# Fitting a minibinder to an SGNH/GDSL hydrolase

The surface this binder covers is made mostly of loops, with a little strand and helix alongside. Exposed aromatic side chains sit among polar groups, a few charges and stretches of accessible backbone. It belongs to an SGNH/GDSL hydrolase family protein from Cupriavidus gilardii, and the binder is a helical miniprotein of 73 residues.

The target sequence: MLVSLATAFVVASSGCGGGGGGDDAPAPAPATPQEAPKHVVIDAEGDSTMWGFQTIDGKGTQTAHNPPAIVQATLQDRYGPTVTVLNHAIPSMTIINRMEGTGAYSQTYSQELASTTTHVVVVNFALNDTNNMPNESPQLYREYLERFVDESQRAGRIVVLEEPNPTKSDDFNQYVALYVQAMNEVAYARNIPIVRQFHYIQTLPNWKALLIDTEHPTDELYRIKAARQVEVLDPIVRALL

The starting binder: MKKLMKFFISLFESGRLEELIFFAENPEMLTKAGFSEEEIELLAELIDLYESGEIEEEDLGEIVEEFKKVLKE

Every structure and every change in binding described here is computed, and however reasonable it looks, none has been measured.

At the start, the binder's first helix lays F7 against the target's G103 and A104, and L11 against its S92. The backbone of binder S14 hydrogen bonds to target N131, and binder R16, in the following loop, to target N128. On the second helix, F22 meets the target's W51, F53, G60 and P91, while F23 meets its I90 and A104. The third helix brings A33 up to target A104 as well.

Each trial edits the working design, meaning the best so far, and is compared with it. Edits always refer to binder residues.

## The first helix and the binder's loops

What happens when L11F+R16Y puts aromatic rings in the first helix and the loop after it? Computed binding drops sharply. The variant has no reliable placement on the target, so there are no new contacts to compare with L11's fit against target S92 or R16's hydrogen bond to target N128. Crowding or the lost positive charge could be responsible, but the two edits cannot be judged separately.

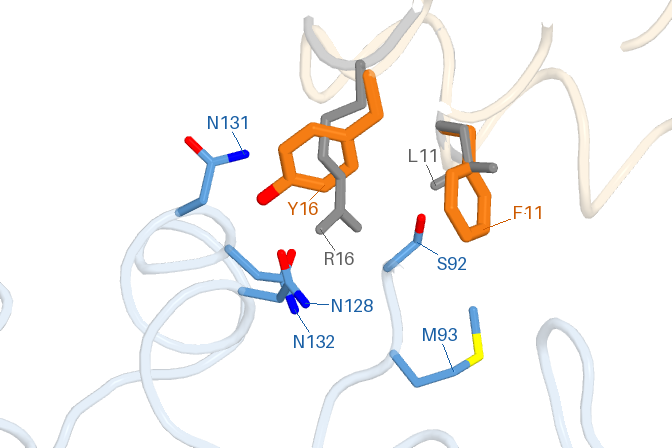
L11F+R16Y laid onto the earlier design's pose near target S92, N128 and N131, with old side chains in gray, new ones in orange and target residues in blue. Here and below, any dashes link polar atoms that lie close in one sampled model; only those that persist from model to model count as bonds in the text.

How does F35W fare in the loop after the third helix? It underperforms in silico. F35 only grazes target G103, whereas tryptophan, with its ring NH, makes a hydrogen bond to that residue's backbone. Binder F7 also gains contact with target M93. These apparent gains do not explain the decline, and F35 stays.

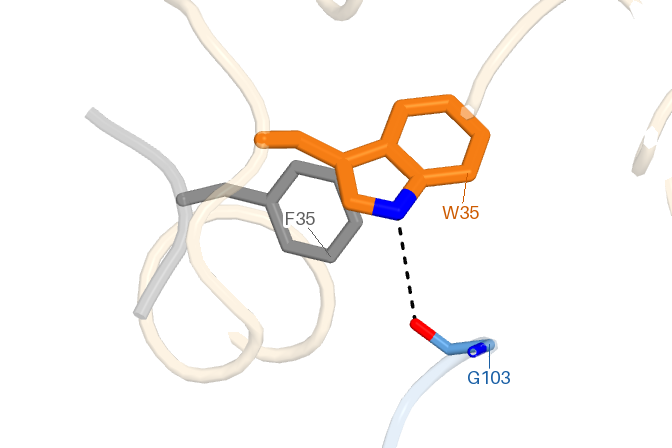
F35W beside target G103.

Does R16K, one positive side chain for another, make a difference? It ranks far better and becomes the working design. Lysine keeps the loop's hydrogen bond to target N128 and adds a salt bridge with target E215. Its compact charged tip seems to suit this pair of partners better than arginine's broad, flat one. The gain comes even though binder E19 loses its hydrogen bond to target S92, and binder F22 its contact with target P91.

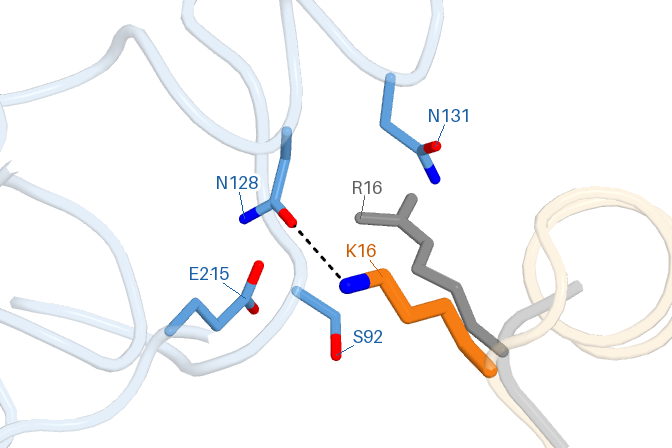
R16K with target S92, N128, N131 and E215.

## The aromatic patch and the surrounding helices

Can the second helix take F22Q? The edit is expected to reduce affinity greatly. F22 rests against the target's W51, F53 and G60, and with glutamine there the binder has no dependable pose. A polar amide is probably a poor cover for two aromatic rings, since it gives up water to sit there and buries less nonpolar surface.

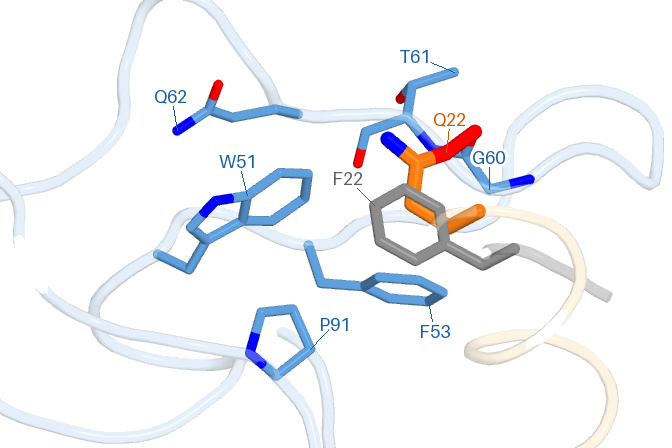
F22Q with target W51, F53, G60 and P91.

What about adding a single hydroxyl to the third helix with A33S? The variant ranks far worse. Serine keeps alanine's contact with target A104 and even adds a hydrogen bond to its backbone, so the contacts offer no direct explanation. Space may be tight here, or the bond may not repay the cost of taking the hydroxyl out of water.

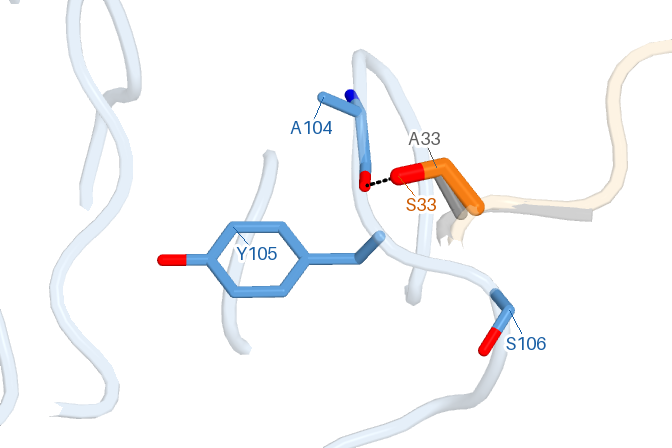
A33S next to target A104, Y105 and S106.

Does D48E, on the fourth helix, register? Computed binding is about the same. Neither residue has a lasting contact with the target, and the charge is unchanged, so the result is unsurprising. The working design keeps D48.

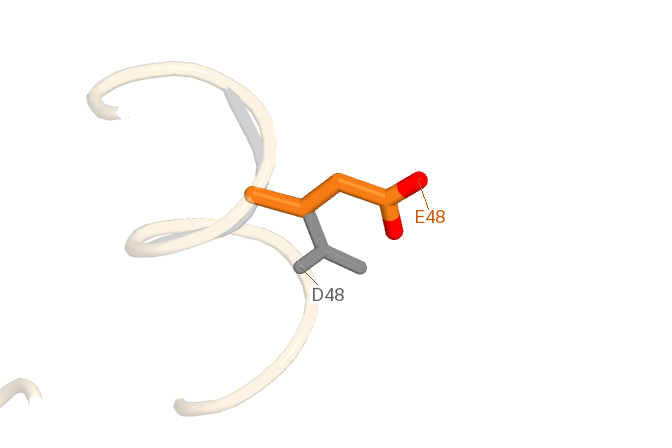
D48E, with the old binder laid onto the new pose and no target residue close enough to draw.

Where does K3H+E19R, spanning the first two helices, leave the design? It underperforms in silico by a wide margin. Beforehand, K3 hydrogen bonds to the backbone of target Y105, and E19 sits near the like charge of target E215. Reversing that charge looks attractive on paper, yet the variant yields no trustworthy complex. Histidine may fall short of the backbone that lysine reaches, or arginine may compete with the binder's own K16. This trial cannot tell which.

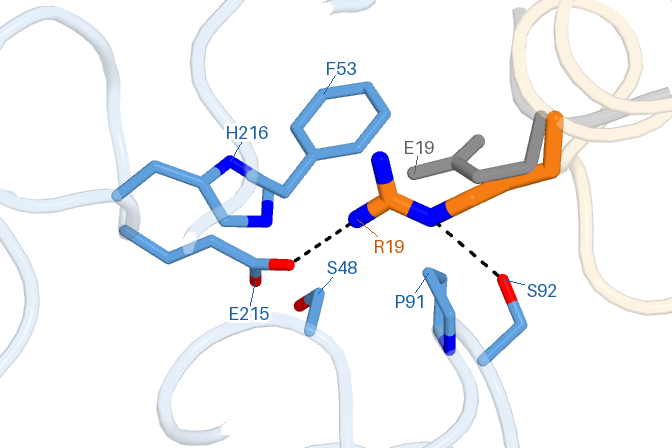
E19R, from K3H+E19R, with target F53, S92, E215 and H216.

How does E18R+K32L, on the second and third helices, compare? Computed binding goes down. Position 18 trades a hydrogen bond to target T55 for a salt bridge with target D213, while position 32 only brushes target S106 as either lysine or leucine. An exposed salt bridge can be worth little in water, and an exposed leucine has its own cost, but neither edit can be singled out.

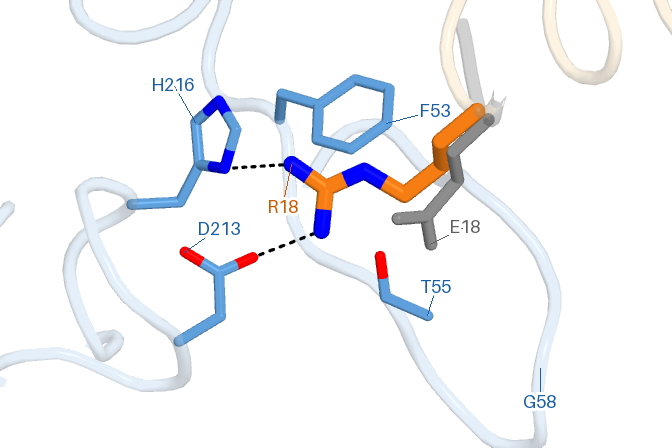
E18R, from E18R+K32L, with target F53, T55, D213 and H216.

What does F22L do in the second helix? It outperforms the working design in silico and takes its place. Leucine still lies against the target's W51 and F53, though it gives up the contact with target G60. Elsewhere, binder K3 gains a hydrogen bond to the backbone of target G103. Taken with the glutamine result, this suggests that the patch needs a hydrophobic partner, and that a smaller, branched one lets the binder settle more comfortably.

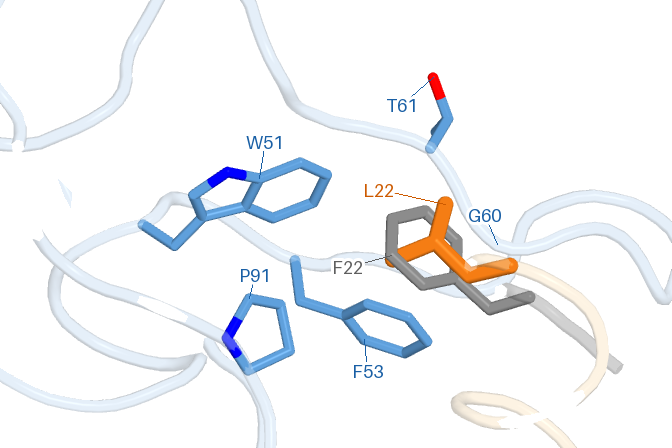
F22L with target W51, F53, G60 and P91.

## The second helix and its neighbours

How does E18A+L22F rank? It comes out worse. Alanine removes E18's hydrogen bond to target T55, along with its unfavorable closeness to target D213. Phenylalanine regains target G60, and binder F23 picks up target P91. The decline agrees with the earlier preference for leucine at 22, although the share owed to alanine is unknown.

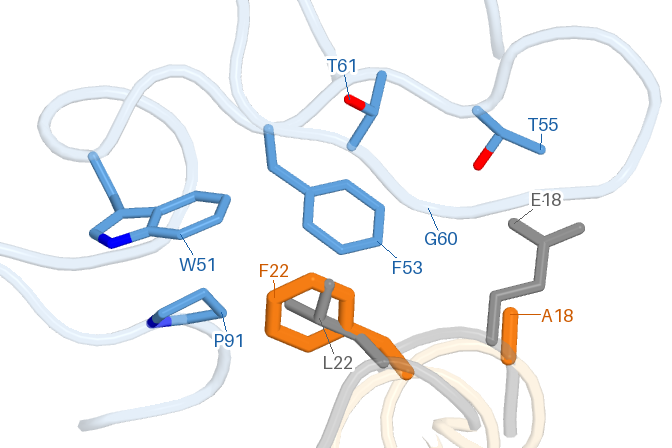
E18A+L22F with target W51, F53, T55 and G60.

And if the same two positions become E18R+L22S? The pair is expected to reduce affinity severely. With no credible pose, nothing can be said to replace E18's bond to target T55 or L22's cover of target W51 and F53. A small polar serine probably leaves those rings poorly covered, echoing glutamine, but arginine at 18 may contribute too.

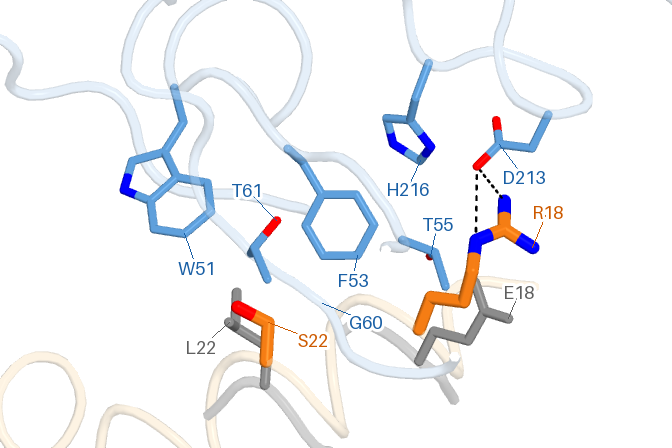
E18R+L22S with target W51, F53, T55 and D213.

What comes of enlarging side chains on the first and second helices with S14V+F23W? Computed binding falls steeply. Position 14 loses its backbone hydrogen bond to target N131 and now only skims that residue and N132. Tryptophan keeps F23's contacts with target I90 and A104, adds P91 and hydrogen bonds to S92. Binder E19 also bonds to target S92, and binder M29 reaches target P91.

The losses lie further out: binder K3's bond to target G103, binder K16's salt bridge with target E215 and binder E18's bond to target T55 all disappear. One or both edits seem to shift the binder, gaining contacts in the middle at the expense of the edges.

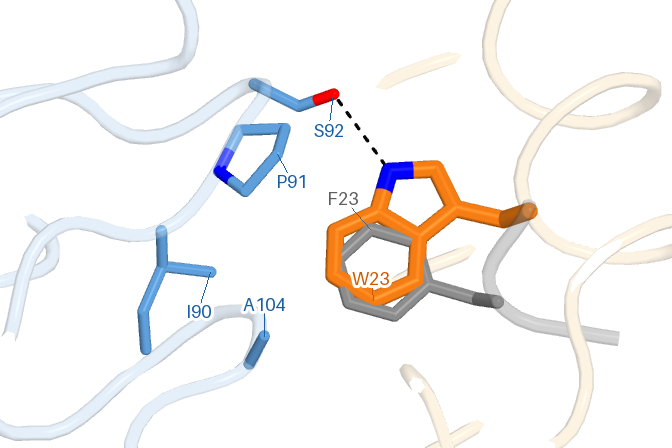
F23W, from S14V+F23W, with target I90, P91, S92 and A104.

How does E18D+L22F perform on the second helix? It ranks far below the working design. The shorter aspartate has no stable contact with the target, so the bond to T55 goes, while phenylalanine again extends to target G60. Two backbone hydrogen bonds also vanish, from binder K3 to target G103 and from binder K32 to target S106. A changed seating of the binder is a plausible cause, though it cannot be assigned to one edit.

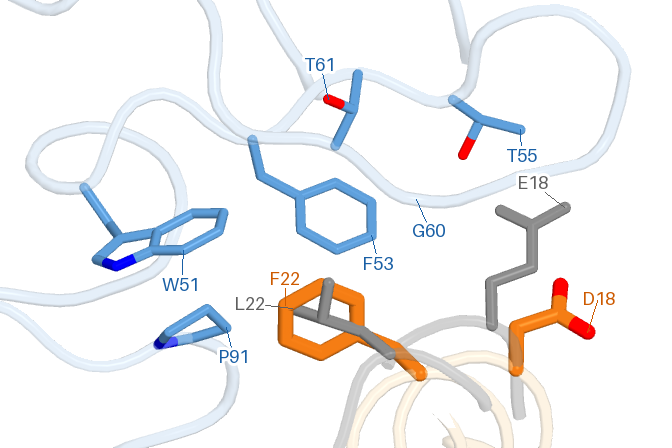
E18D+L22F with target W51, F53, T55 and G60.

What if the same aspartate is paired with a third-helix edit, as E18D+A33G? This combination is expected to enhance affinity, and both edits enter the working design. D18 lightly touches target F53 and T55, without the old hydrogen bond but also without the nearby like charge of target D213. Glycine replaces alanine's firm contact with target A104 by a light touch along A104, Y105 and S106.

Less repulsion and more room beside the target loop are both possible reasons, and the second would fit serine's poor showing at 33. Neither edit is tested alone, so the credit belongs to the pair.

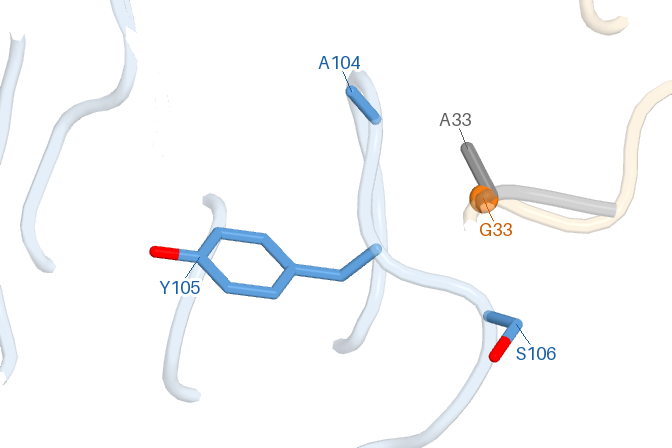
A33G, from E18D+A33G, next to target A104, Y105 and S106.

## Around the rim

Does reversing a charge on the first helix with K6E matter? The ranking hardly moves. Neither lysine nor glutamate keeps up any contact with the target, which probably explains the tolerance. K6 is retained.

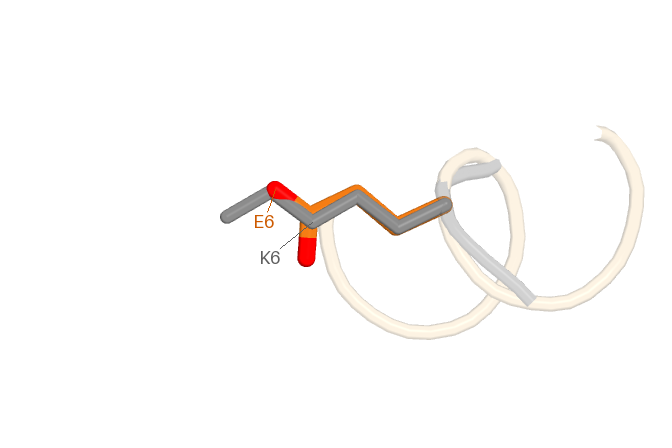
K6E, with no target residue close enough to draw.

What is the effect of shortening an acid on the second helix with E25D? Computed binding is essentially unchanged. Both acids form a salt bridge with target K59, which seems flexible enough to meet either length. Binder D18 gains a hydrogen bond to target T55, and binder L22 reaches target G60 and P91, but these bring no clear benefit. The working design keeps E25.

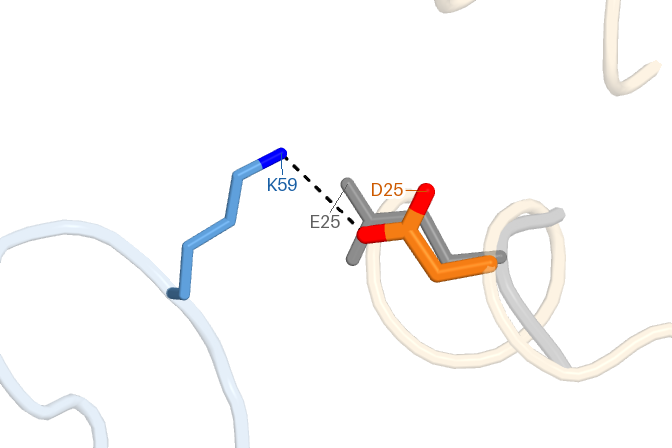
E25D with target K59.

How does G34K do in the loop after the third helix? It underperforms heavily in silico. G34 only just meets target S106, and the lysine variant has no convincing pose. Glycine often allows a backbone turn at the end of a helix that other residues find difficult, so the problem may lie in the binder's own shape as much as in crowding.

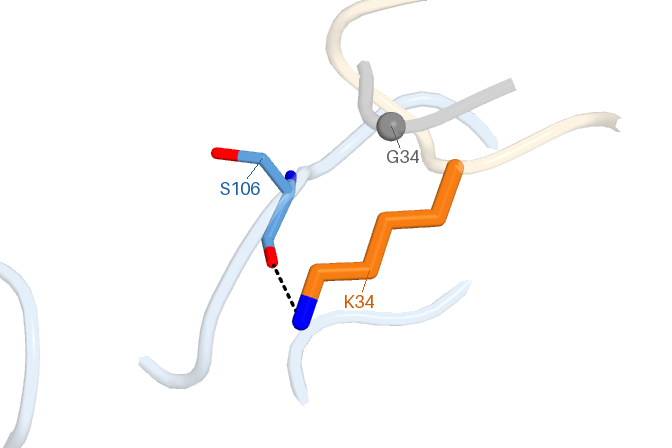
G34K beside target S106.

## What this surface asks of a binder

The best design carries R16K+E18D+F22L+A33G. It ranks far better than the start, and its interface is predicted with confidence.

Its sequence: MKKLMKFFISLFESGKLDELILFAENPEMLTKGGFSEEEIELLAELIDLYESGEIEEEDLGEIVEEFKKVLKE

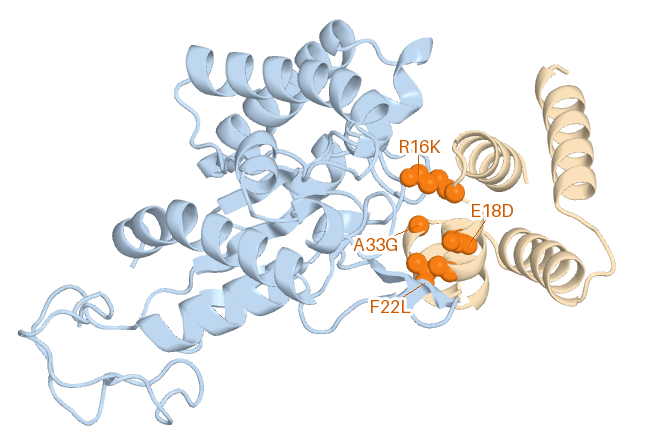
The whole final complex, with the target in pale blue, the binder in pale orange and the side chains that differ from the start as orange spheres.

The predictions favor a hydrophobic centre of moderate bulk. Binder position 22 covers target W51 and F53, where leucine does better than phenylalanine and both polar replacements appear in variants without a reliable pose. In the final model, binder M29 also meets target W51, and binder E19 lies against target F53. Binder F23 rests on target I90 and A104, F7 on target G103 and A104, and L11 on target S92, although none of these supporting positions is edited alone.

Around that centre, the clearest predicted preference is lysine at binder position 16, which engages both target N128 and E215. Binder K3 hydrogen bonds to the backbone of target G103 and Y105, while backbone hydrogen bonds link binder S14 to target N131 and binder K32 to target S106. An acid of either length at binder position 25 pairs with target K59. Beside the target's A104 to S106 loop, the predictions favor very small binder residues: glycine at 34, and glycine at 33 when accompanied by D18.

They argue against polar side chains over the aromatic patch, serine at 33, lysine at 34 and tryptophan at 35, and are indifferent to the edits tried at 6 and 48, away from the contact surface. They also warn against chasing contacts for their own sake, since several variants gain a hydrogen bond or salt bridge and still rank worse.